Minibinder design against a Flavobacteriaceae DUF2059 protein

A methionine flanked by three others sits at the heart of this largely helical site on the DUF2059 domain-containing protein from a Flavobacteriaceae bacterium. The starting design, a 70-residue minibinder, meets it with its first and third helices. Nothing here has been assayed: all structures and effects on binding are computed.

Target: MKKYLIPVFISFCFNLNFSQNDTYQSTLIDFMKAQGGYETLYTSFDQMVQMMGVNSNDEKYKDLREEMIKNLVIKMVPLYKKYYTEEELKEGIKIFQTPIGKKIAESNPLIVSESMQLSMQWGMEISGKLQEILNE

Starting binder: MSTKERVKLARKMVKAARKLAKMKGKDNEEVEKVLQSFEDAIDKAAENNDDEALGDLFVSIFSFFQYLQQ

Folding the sequences together gives this model.
């Protein structure tokens, strides 16, 4: 009985540990996609390649993009683990999939951009009024 | 992809980041120090044929490029 249990336990534990390491990273990718930031990595990389003055259609830049984004996510895994369990990431994905969650993810970058424009506009108006006061 | 090709790509990525910094009006002394440190690290990785360091540099330079976009 012990002879059969020991090999089975070792194989089972090995498979469990390997599977656990694989799943967090894929769940983090799904979370980043749901939150709306993942595709920005692709757009930012494509802008960088365009600014490199190279043939952006060359297949090696698509391969580099995939390698770099994968490596970036791998480096982000330990950062996210400090704050979120995999289960919490899955809960976050569900939140961003609700109607209001999708609207937040889609609208937040636009609201941030527009609020920056409003803040600069208001700042220029305040500065102008202060100059009028100082100059009488 | 060869080490030599990785070095060429990393240098082009730094050039792209320098261009973006100028376009955004962010080309100050501190940004130039970061860009120079990337170039120095690329040179060291090239001397050592260190593909792992070049891979890390790709990620670091790209992350800095994203910072400059903001």
């Amino acid at each position: 009985m012990k002879k059969y249990l020991i090999p089975v336990f070792i194989s089972f534990c090995f498979n469990l540990n390997f599977s656990q390491n694989d799943t967090y990273q894929s769940t983090l990718i799904d979370f980043m996609k749901a939150q709306g930031g993942y595709e920005t990595l692709y757009t930012s990389f494509d802008q960088m390649v365009q600014m490199m003055g190279v043939n952006s259609n060359d297949e090696k830049y698509k391969d580099l993009r995939e390698e770099m984004i994968k490596n970036l996510v791998i480096k982000m895994v330990p950062l996210y683990k400090k704050y979120y369990t995999e289960e919490e990431l899955k809960e976050g994905i569900k939140i961003f999939q609700t109607p209001i969650g999708k609207k937040i993810a889609e609208s937040n970058p636009l609201i941030v951009s527009e609020s920056m424009q409003l803040s600069m506009q208001w700042g220029m108006e305040i500065s102008g009024k202060l100059q009028e006061i100082l100059n009488e | 992809m060869s080490t030599k090709e990785r070095v060429k790509l990393a240098r082009k990525m730094v050039k792209a980041a320098r261009k973006l910094a100028k376009m955004k009006g962010k080309d100050n002394e501190e940004v130039e120090k970061v860009l120079q440190s990337f170039e120095d690290a690329i040179d060291k990785a090239a001397e050592n044929n260190d593909d792992e360091a070049l891979g890390d540099l790709f990620v670091s330079i790209f992350s800095f490029f994203q910072y400059l976009q903001q």

Each variant is made from and compared with the baseline, the best design so far. Mutations are always in the binder.

The first variant changes Lys19 to Tyr and Leu20 to Lys, both in helix 1 against target Met51. The model suggests that this lowers affinity. The pose shifts, and Tyr19 still reaches Met51 while Lys20 has no stable partner, so losing leucine's nonpolar cover may be the cost.

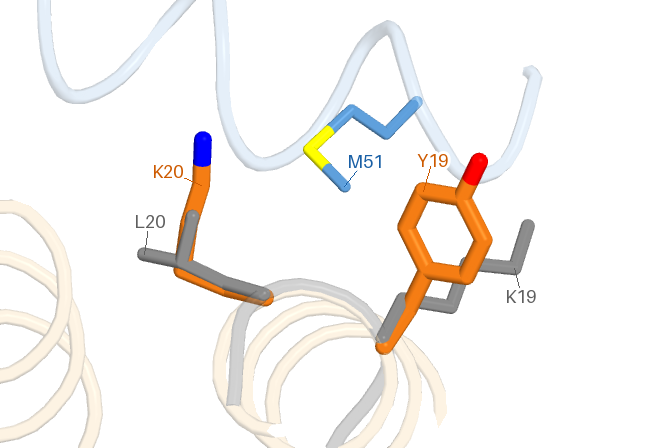
Lys19 to Tyr and Leu20 to Lys beside target Met51, with old side chains gray, new ones orange and target residues blue. Each close-up shows one of several predicted models, with close polar atoms joined by dashes; only those that persist from model to model count as bonds in the text.

Also in helix 1, Lys12 to Met replaces a contact with target Met52 and Val54, and Met13 to Arg one with Met48, Met52 and Met68. Introducing both decreases predicted affinity. The binder shifts, Met12 keeps only Met52, and Arg13 misses Met68. A charge may sit poorly among these methionines.

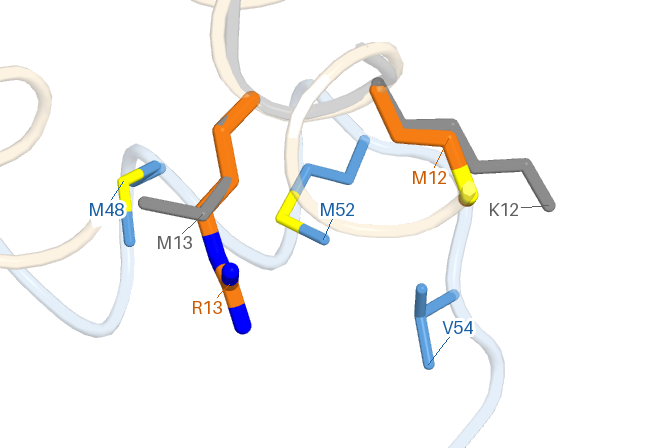
Lys12 to Met and Met13 to Arg near target Met48, Met52 and Val54.

In helix 3, Val59 lies against target Asn71, Leu72 and Lys75, and Phe62 against Leu41, Ser44, Phe45, Met48 and Met68. With Val59 to Leu and Phe62 to Tyr, the binder is predicted to hold less firmly. The pose moves, Leu59 loses Asn71, and Tyr62 hydrogen-bonds to the Leu41 backbone. That bond may not repay the cost of fitting two larger side chains.

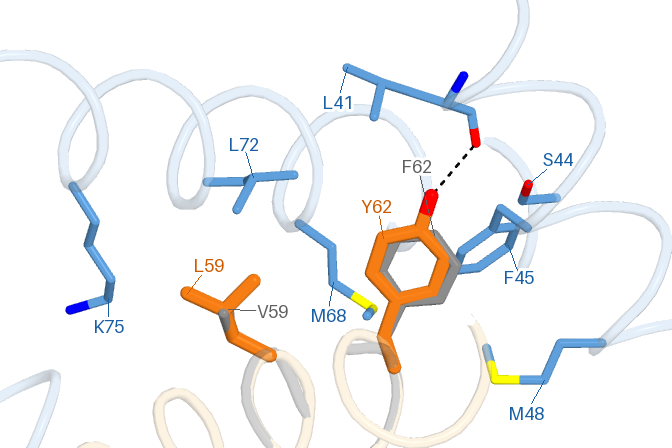
Val59 to Leu and Phe62 to Tyr among target Leu41, Phe45, Met48 and Leu72.

Ala16 to Ile and Leu20 to Phe enlarge two residues touching target Met51, with Ala16 also meeting Met52. The pair probably impairs binding severely. The model cannot place this binder reliably, perhaps because the bulk crowds the interface.

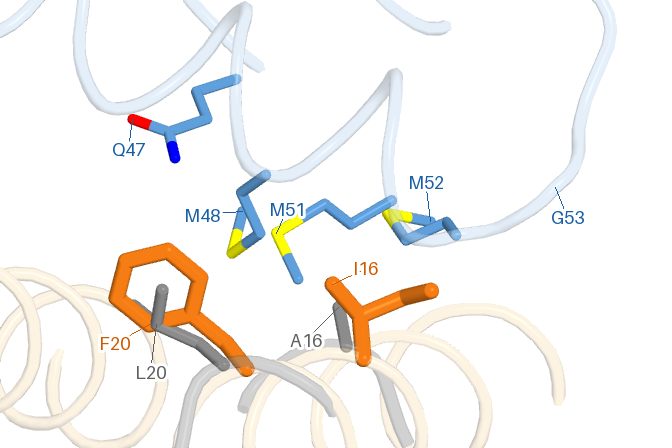
Ala16 to Ile and Leu20 to Phe, overlaid on the earlier pose near target Met51 and Met52.

Binder Phe58 rests on target Leu64 and Met68, and Phe65 on Gln47, Met48 and Met51. With Phe58 to Ile and Phe65 to Tyr, the modelled association seems to deteriorate sharply. No dependable complex emerges, and either the lost ring or the added hydroxyl could be responsible.

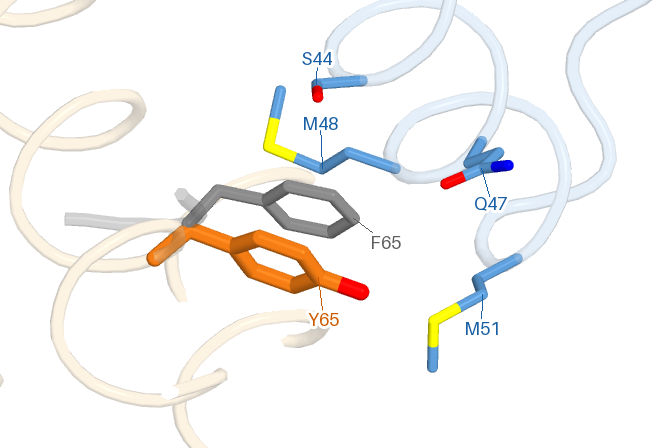
Phe65 to Tyr beside target Ser44, Gln47, Met48 and Met51.

Met13 to Val and Phe58 to Tyr alter residues that approach target Met68 from different helices. The model suggests much lower affinity. The binder's placement becomes uncertain, leaving no contacts to explain the drop.

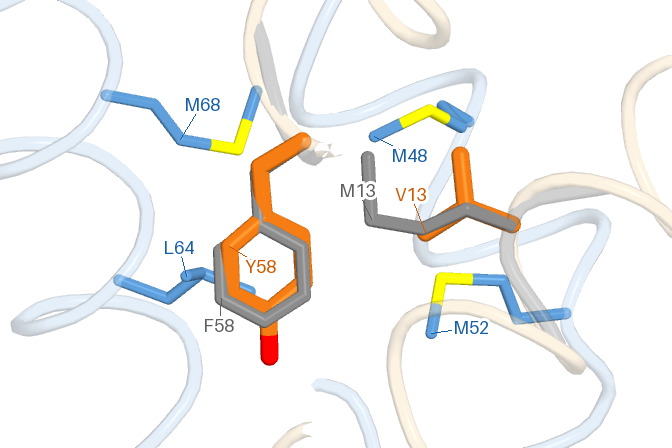
Met13 to Val and Phe58 to Tyr, overlaid on the earlier pose near target Met48, Leu64 and Met68.

Val59 to Arg replaces the contact with target Asn71, Leu72 and Lys75, while Ser63 to Lys replaces a residue grazing Leu72. Introducing them greatly decreases predicted affinity. The model settles on no clear arrangement, and repulsion between the new positive charges and Lys75 is one possible cause.

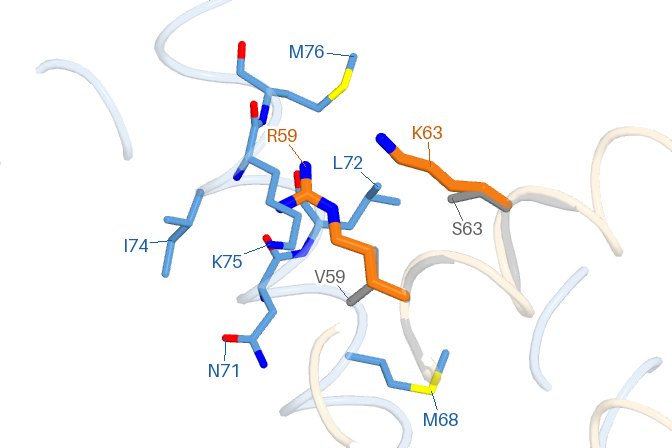
Val59 to Arg and Ser63 to Lys, overlaid on the earlier pose near target Leu72 and Lys75.

Binder Leu9 touches target Met52, Tyr61 and Leu64, while Phe62 occupies the patch around target Phe45. With Leu9 to Ala and Phe62 to Asn, the binder is expected to hold far less firmly. It has no trustworthy docked position, plausibly because both mutations strip away hydrophobic surface.

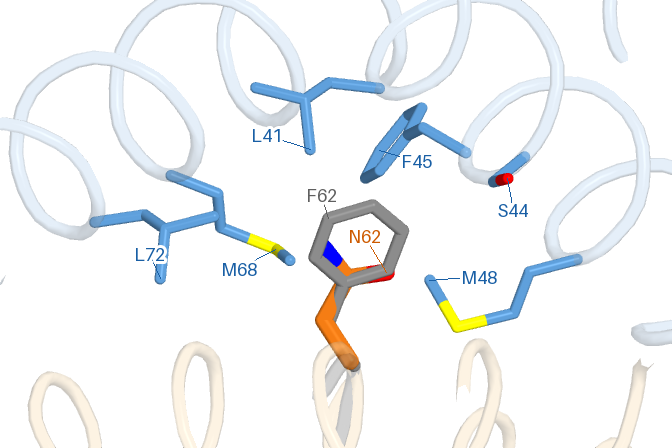
Phe62 to Asn, overlaid on the earlier pose near target Phe45, Met48 and Met68.

Lys12 to Leu changes the residue beside target Met52 and Val54, and Gly55 to Phe a helix 3 position with no regular partner. Together they probably improve binding, and this variant becomes the baseline. Leu12 keeps Met52, Phe55 reaches target Glu67, Met68 and Asn71, and binder Val59 trades Lys75 for Met68. The ring likely covers unused surface, though leucine may also contribute.

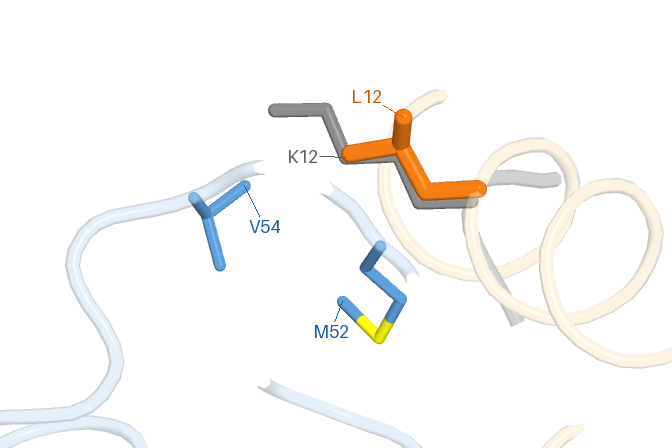
Lys12 to Leu beside target Met52 and Val54.

Binder Met13 now touches target Met48 and Met68, and Phe58 still meets Leu64 and Met68. With Met13 to Ile and Phe58 to Glu, the computed association seems to hold, and the baseline stays. Ile13 keeps only Met48, and Glu58 merely brushes the ring's former partners. The contacts do not explain this tolerance.

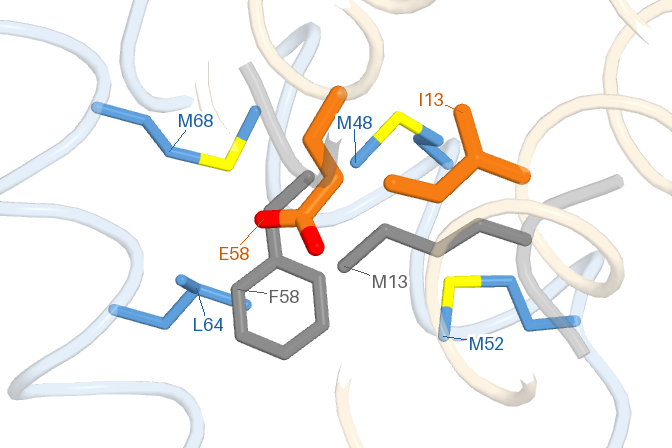
Met13 to Ile and Phe58 to Glu near target Met48, Leu64 and Met68.

Lys44 to Gln alters a helix 2 residue without lasting target contact, and Ser63 to Met one that skims target Leu72. The model suggests higher affinity, and both are carried forward. Met63 settles against Leu72, binder Val59 regains target Lys75, and Gln44 remains free. The longer nonpolar side chain is a plausible cause, although it is not tested alone.

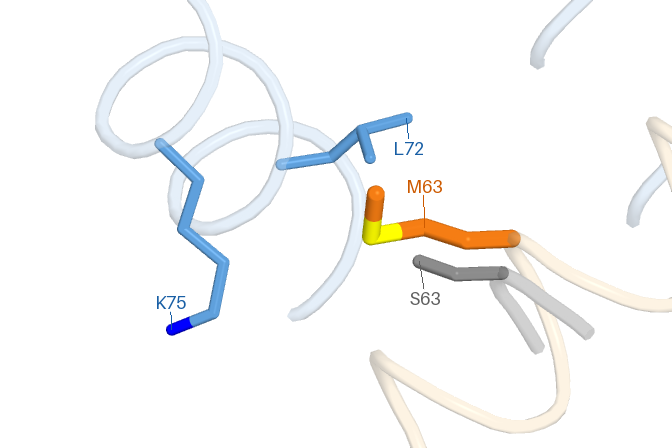
Ser63 to Met beside target Leu72 and Lys75.

Binder Lys19 lies along target Met51, and Phe62 now meets Ser44, Phe45, Met48, Met68 and Leu72. Introducing Lys19 to Glu and Phe62 to Leu sharply decreases predicted affinity. Glu19 hardly reaches Met51, and Leu62 loses Met68 and Leu72, suggesting that leucine is too small to span this patch.

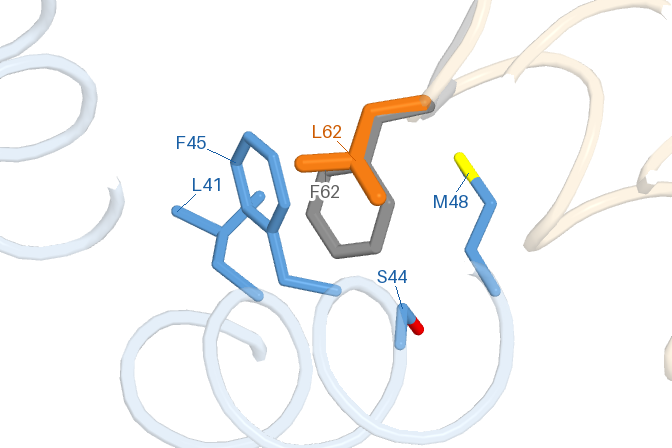
Phe62 to Leu among target Leu41, Ser44, Phe45 and Met48.

In this baseline, Leu9 contacts target Met52, and Gln66 only grazes Leu41, Ser44 and Leu72. With Leu9 to Ile and Gln66 to Leu, the binder is predicted to hold more firmly, giving a new baseline. Ile9 meets target Tyr61, Leu66 rests on Leu41, and binder Glu5 gains a salt bridge to target Lys60. Better packing at both ends of the interface may explain the gain.

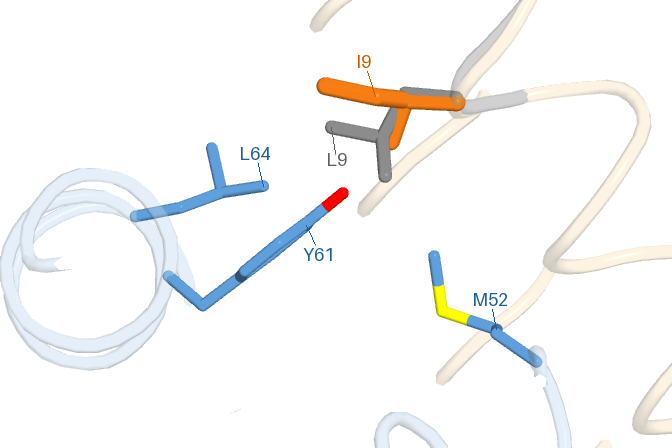
Leu9 to Ile near target Met52, Tyr61 and Leu64.

Ser37 to Glu changes a helix 2 contact with target Pro7, and Ser60 to Asp a faint helix 3 contact with target Ile10. They probably make no difference to binding and are not kept. Asp60 forms a salt bridge with target Lys75 while Glu37 leaves Pro7, so gain and loss may cancel.

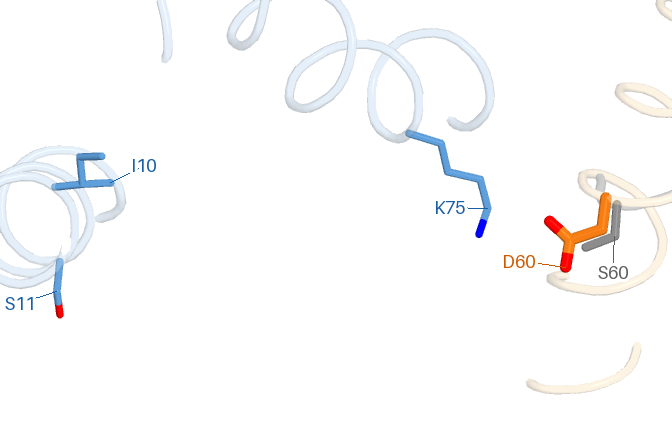
Ser60 to Asp near target Ile10, Ser11 and Lys75.

Binder Met13 sits among target Met48, Met52 and Met68, and Phe65 covers Gln47, Met48 and Met51. With Met13 to Ile and Phe65 to Gln, the modelled association seems to deteriorate badly. No reliable pose is found. Since an earlier variant tolerates Ile13, losing the ring is the likelier cause, though the backgrounds differ.

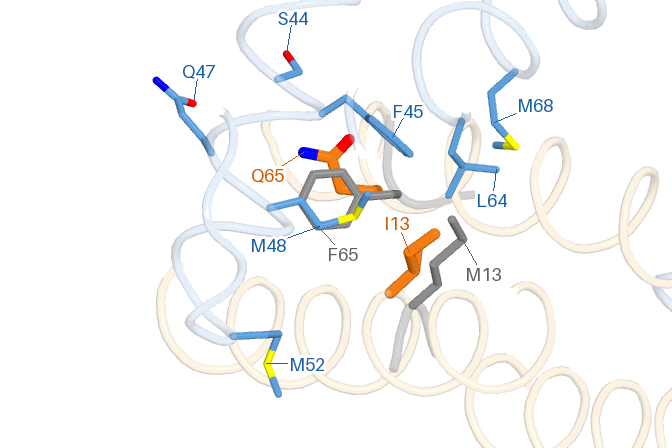
Met13 to Ile and Phe65 to Gln near target Gln47, Met48, Met52 and Met68.

Ala16 to Tyr and Lys19 to Phe replace two neighbors of target Met51, whose backbone now accepts a hydrogen bond from the lysine. The model suggests far lower affinity. Tyr16 takes over that bond and both rings touch Met51, but the pose shifts, parting binder Met13, Val59 and Phe65 from target Met68, Leu72 and Gln47 respectively. Bulk here appears to disturb packing elsewhere.

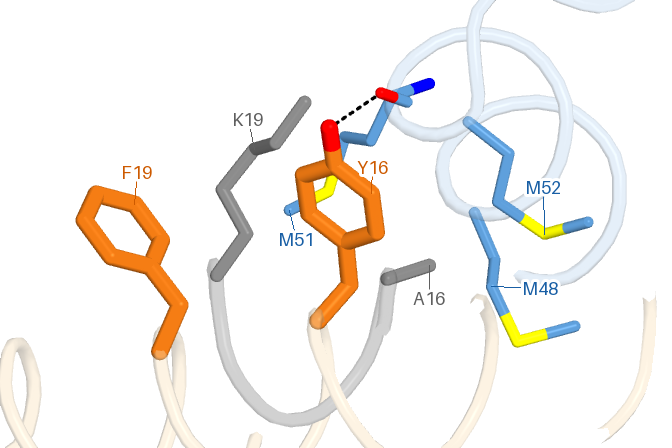
Ala16 to Tyr and Lys19 to Phe beside target Met48, Met51 and Met52.

Phe62 to Thr and Phe65 to Tyr change the two rings that share target Met48. Introducing them greatly decreases computed affinity. The binding mode is unresolved, but both add polarity where the target probably prefers hydrocarbon.

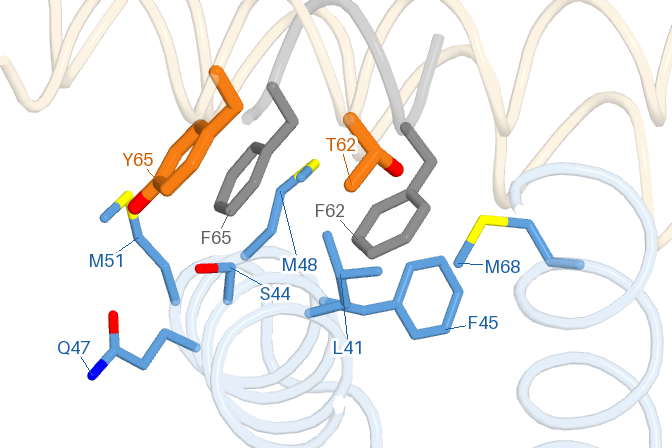
Phe62 to Thr and Phe65 to Tyr among target Phe45, Gln47, Met48 and Met51.

Binder Leu12 leans on target Met52, and Phe58 on Leu64 and Met68. With Leu12 to Thr and Phe58 to Ile, the binder is expected to hold much less firmly. Thr12 keeps Met52, Ile58 loses Leu64, and binder Met13 and Val59 lose target Met68 and Asn71 respectively. Given the tolerated Glu58, ring loss alone is an unlikely explanation, and two beta-branched residues may instead unsettle the helices.

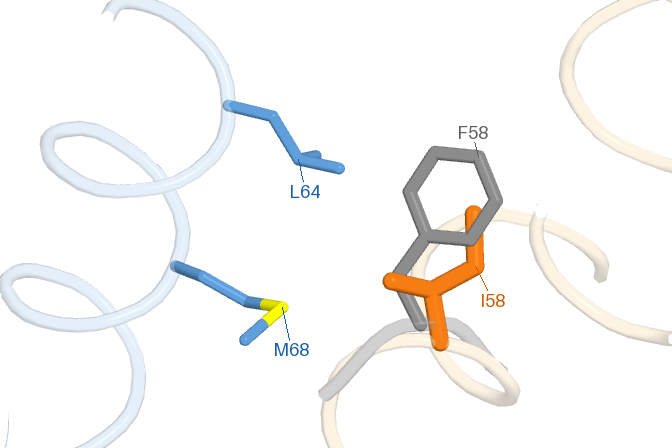
Phe58 to Ile beside target Leu64 and Met68.

The best design carries Leu9 to Ile, Lys12 to Leu, Lys44 to Gln, Gly55 to Phe, Ser63 to Met and Gln66 to Leu. It is predicted to bind far better than the start, with a confidently modelled interface.

Final binder: MSTKERVKIARLMVKAARKLAKMKGKDNEEVEKVLQSFEDAIDQAAENNDDEALFDLFVSIFMFFLYLQQ

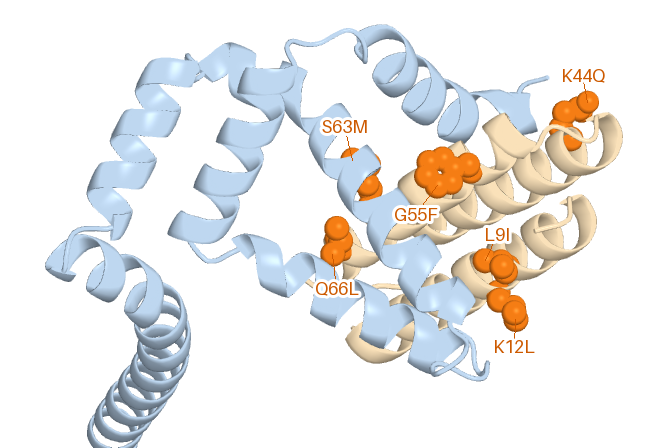
The final complex, with the target pale blue, the binder pale orange and side chains that differ from the start as orange spheres.

The predictions favor a long nonpolar face on helix 3. Binder Phe62 and Phe65 cover the area around target Met48, a compact Val59 sits beside them, and Phe55, Met63 and Leu66 extend the face over target Met68, Leu72 and Leu41 respectively. On helix 1, they favor nonpolar side chains at 9, 12 and 13, a small Ala16, and Lys19 against target Met51. At the rim, binder Glu5 and Asp56 pair with target Lys60 and Lys75, and Gln69 hydrogen-bonds to target Ser44 and Gln47.

Because mutations come in pairs, advice on single positions is inferred. The predictions argue against bulk at binder position 16, smaller or more polar residues at 62 and 65, isoleucine at 58, and positive charge at 13, 59 or 63. An added hydrogen bond or salt bridge brings no predicted gain in the variants that give up packing without replacing it.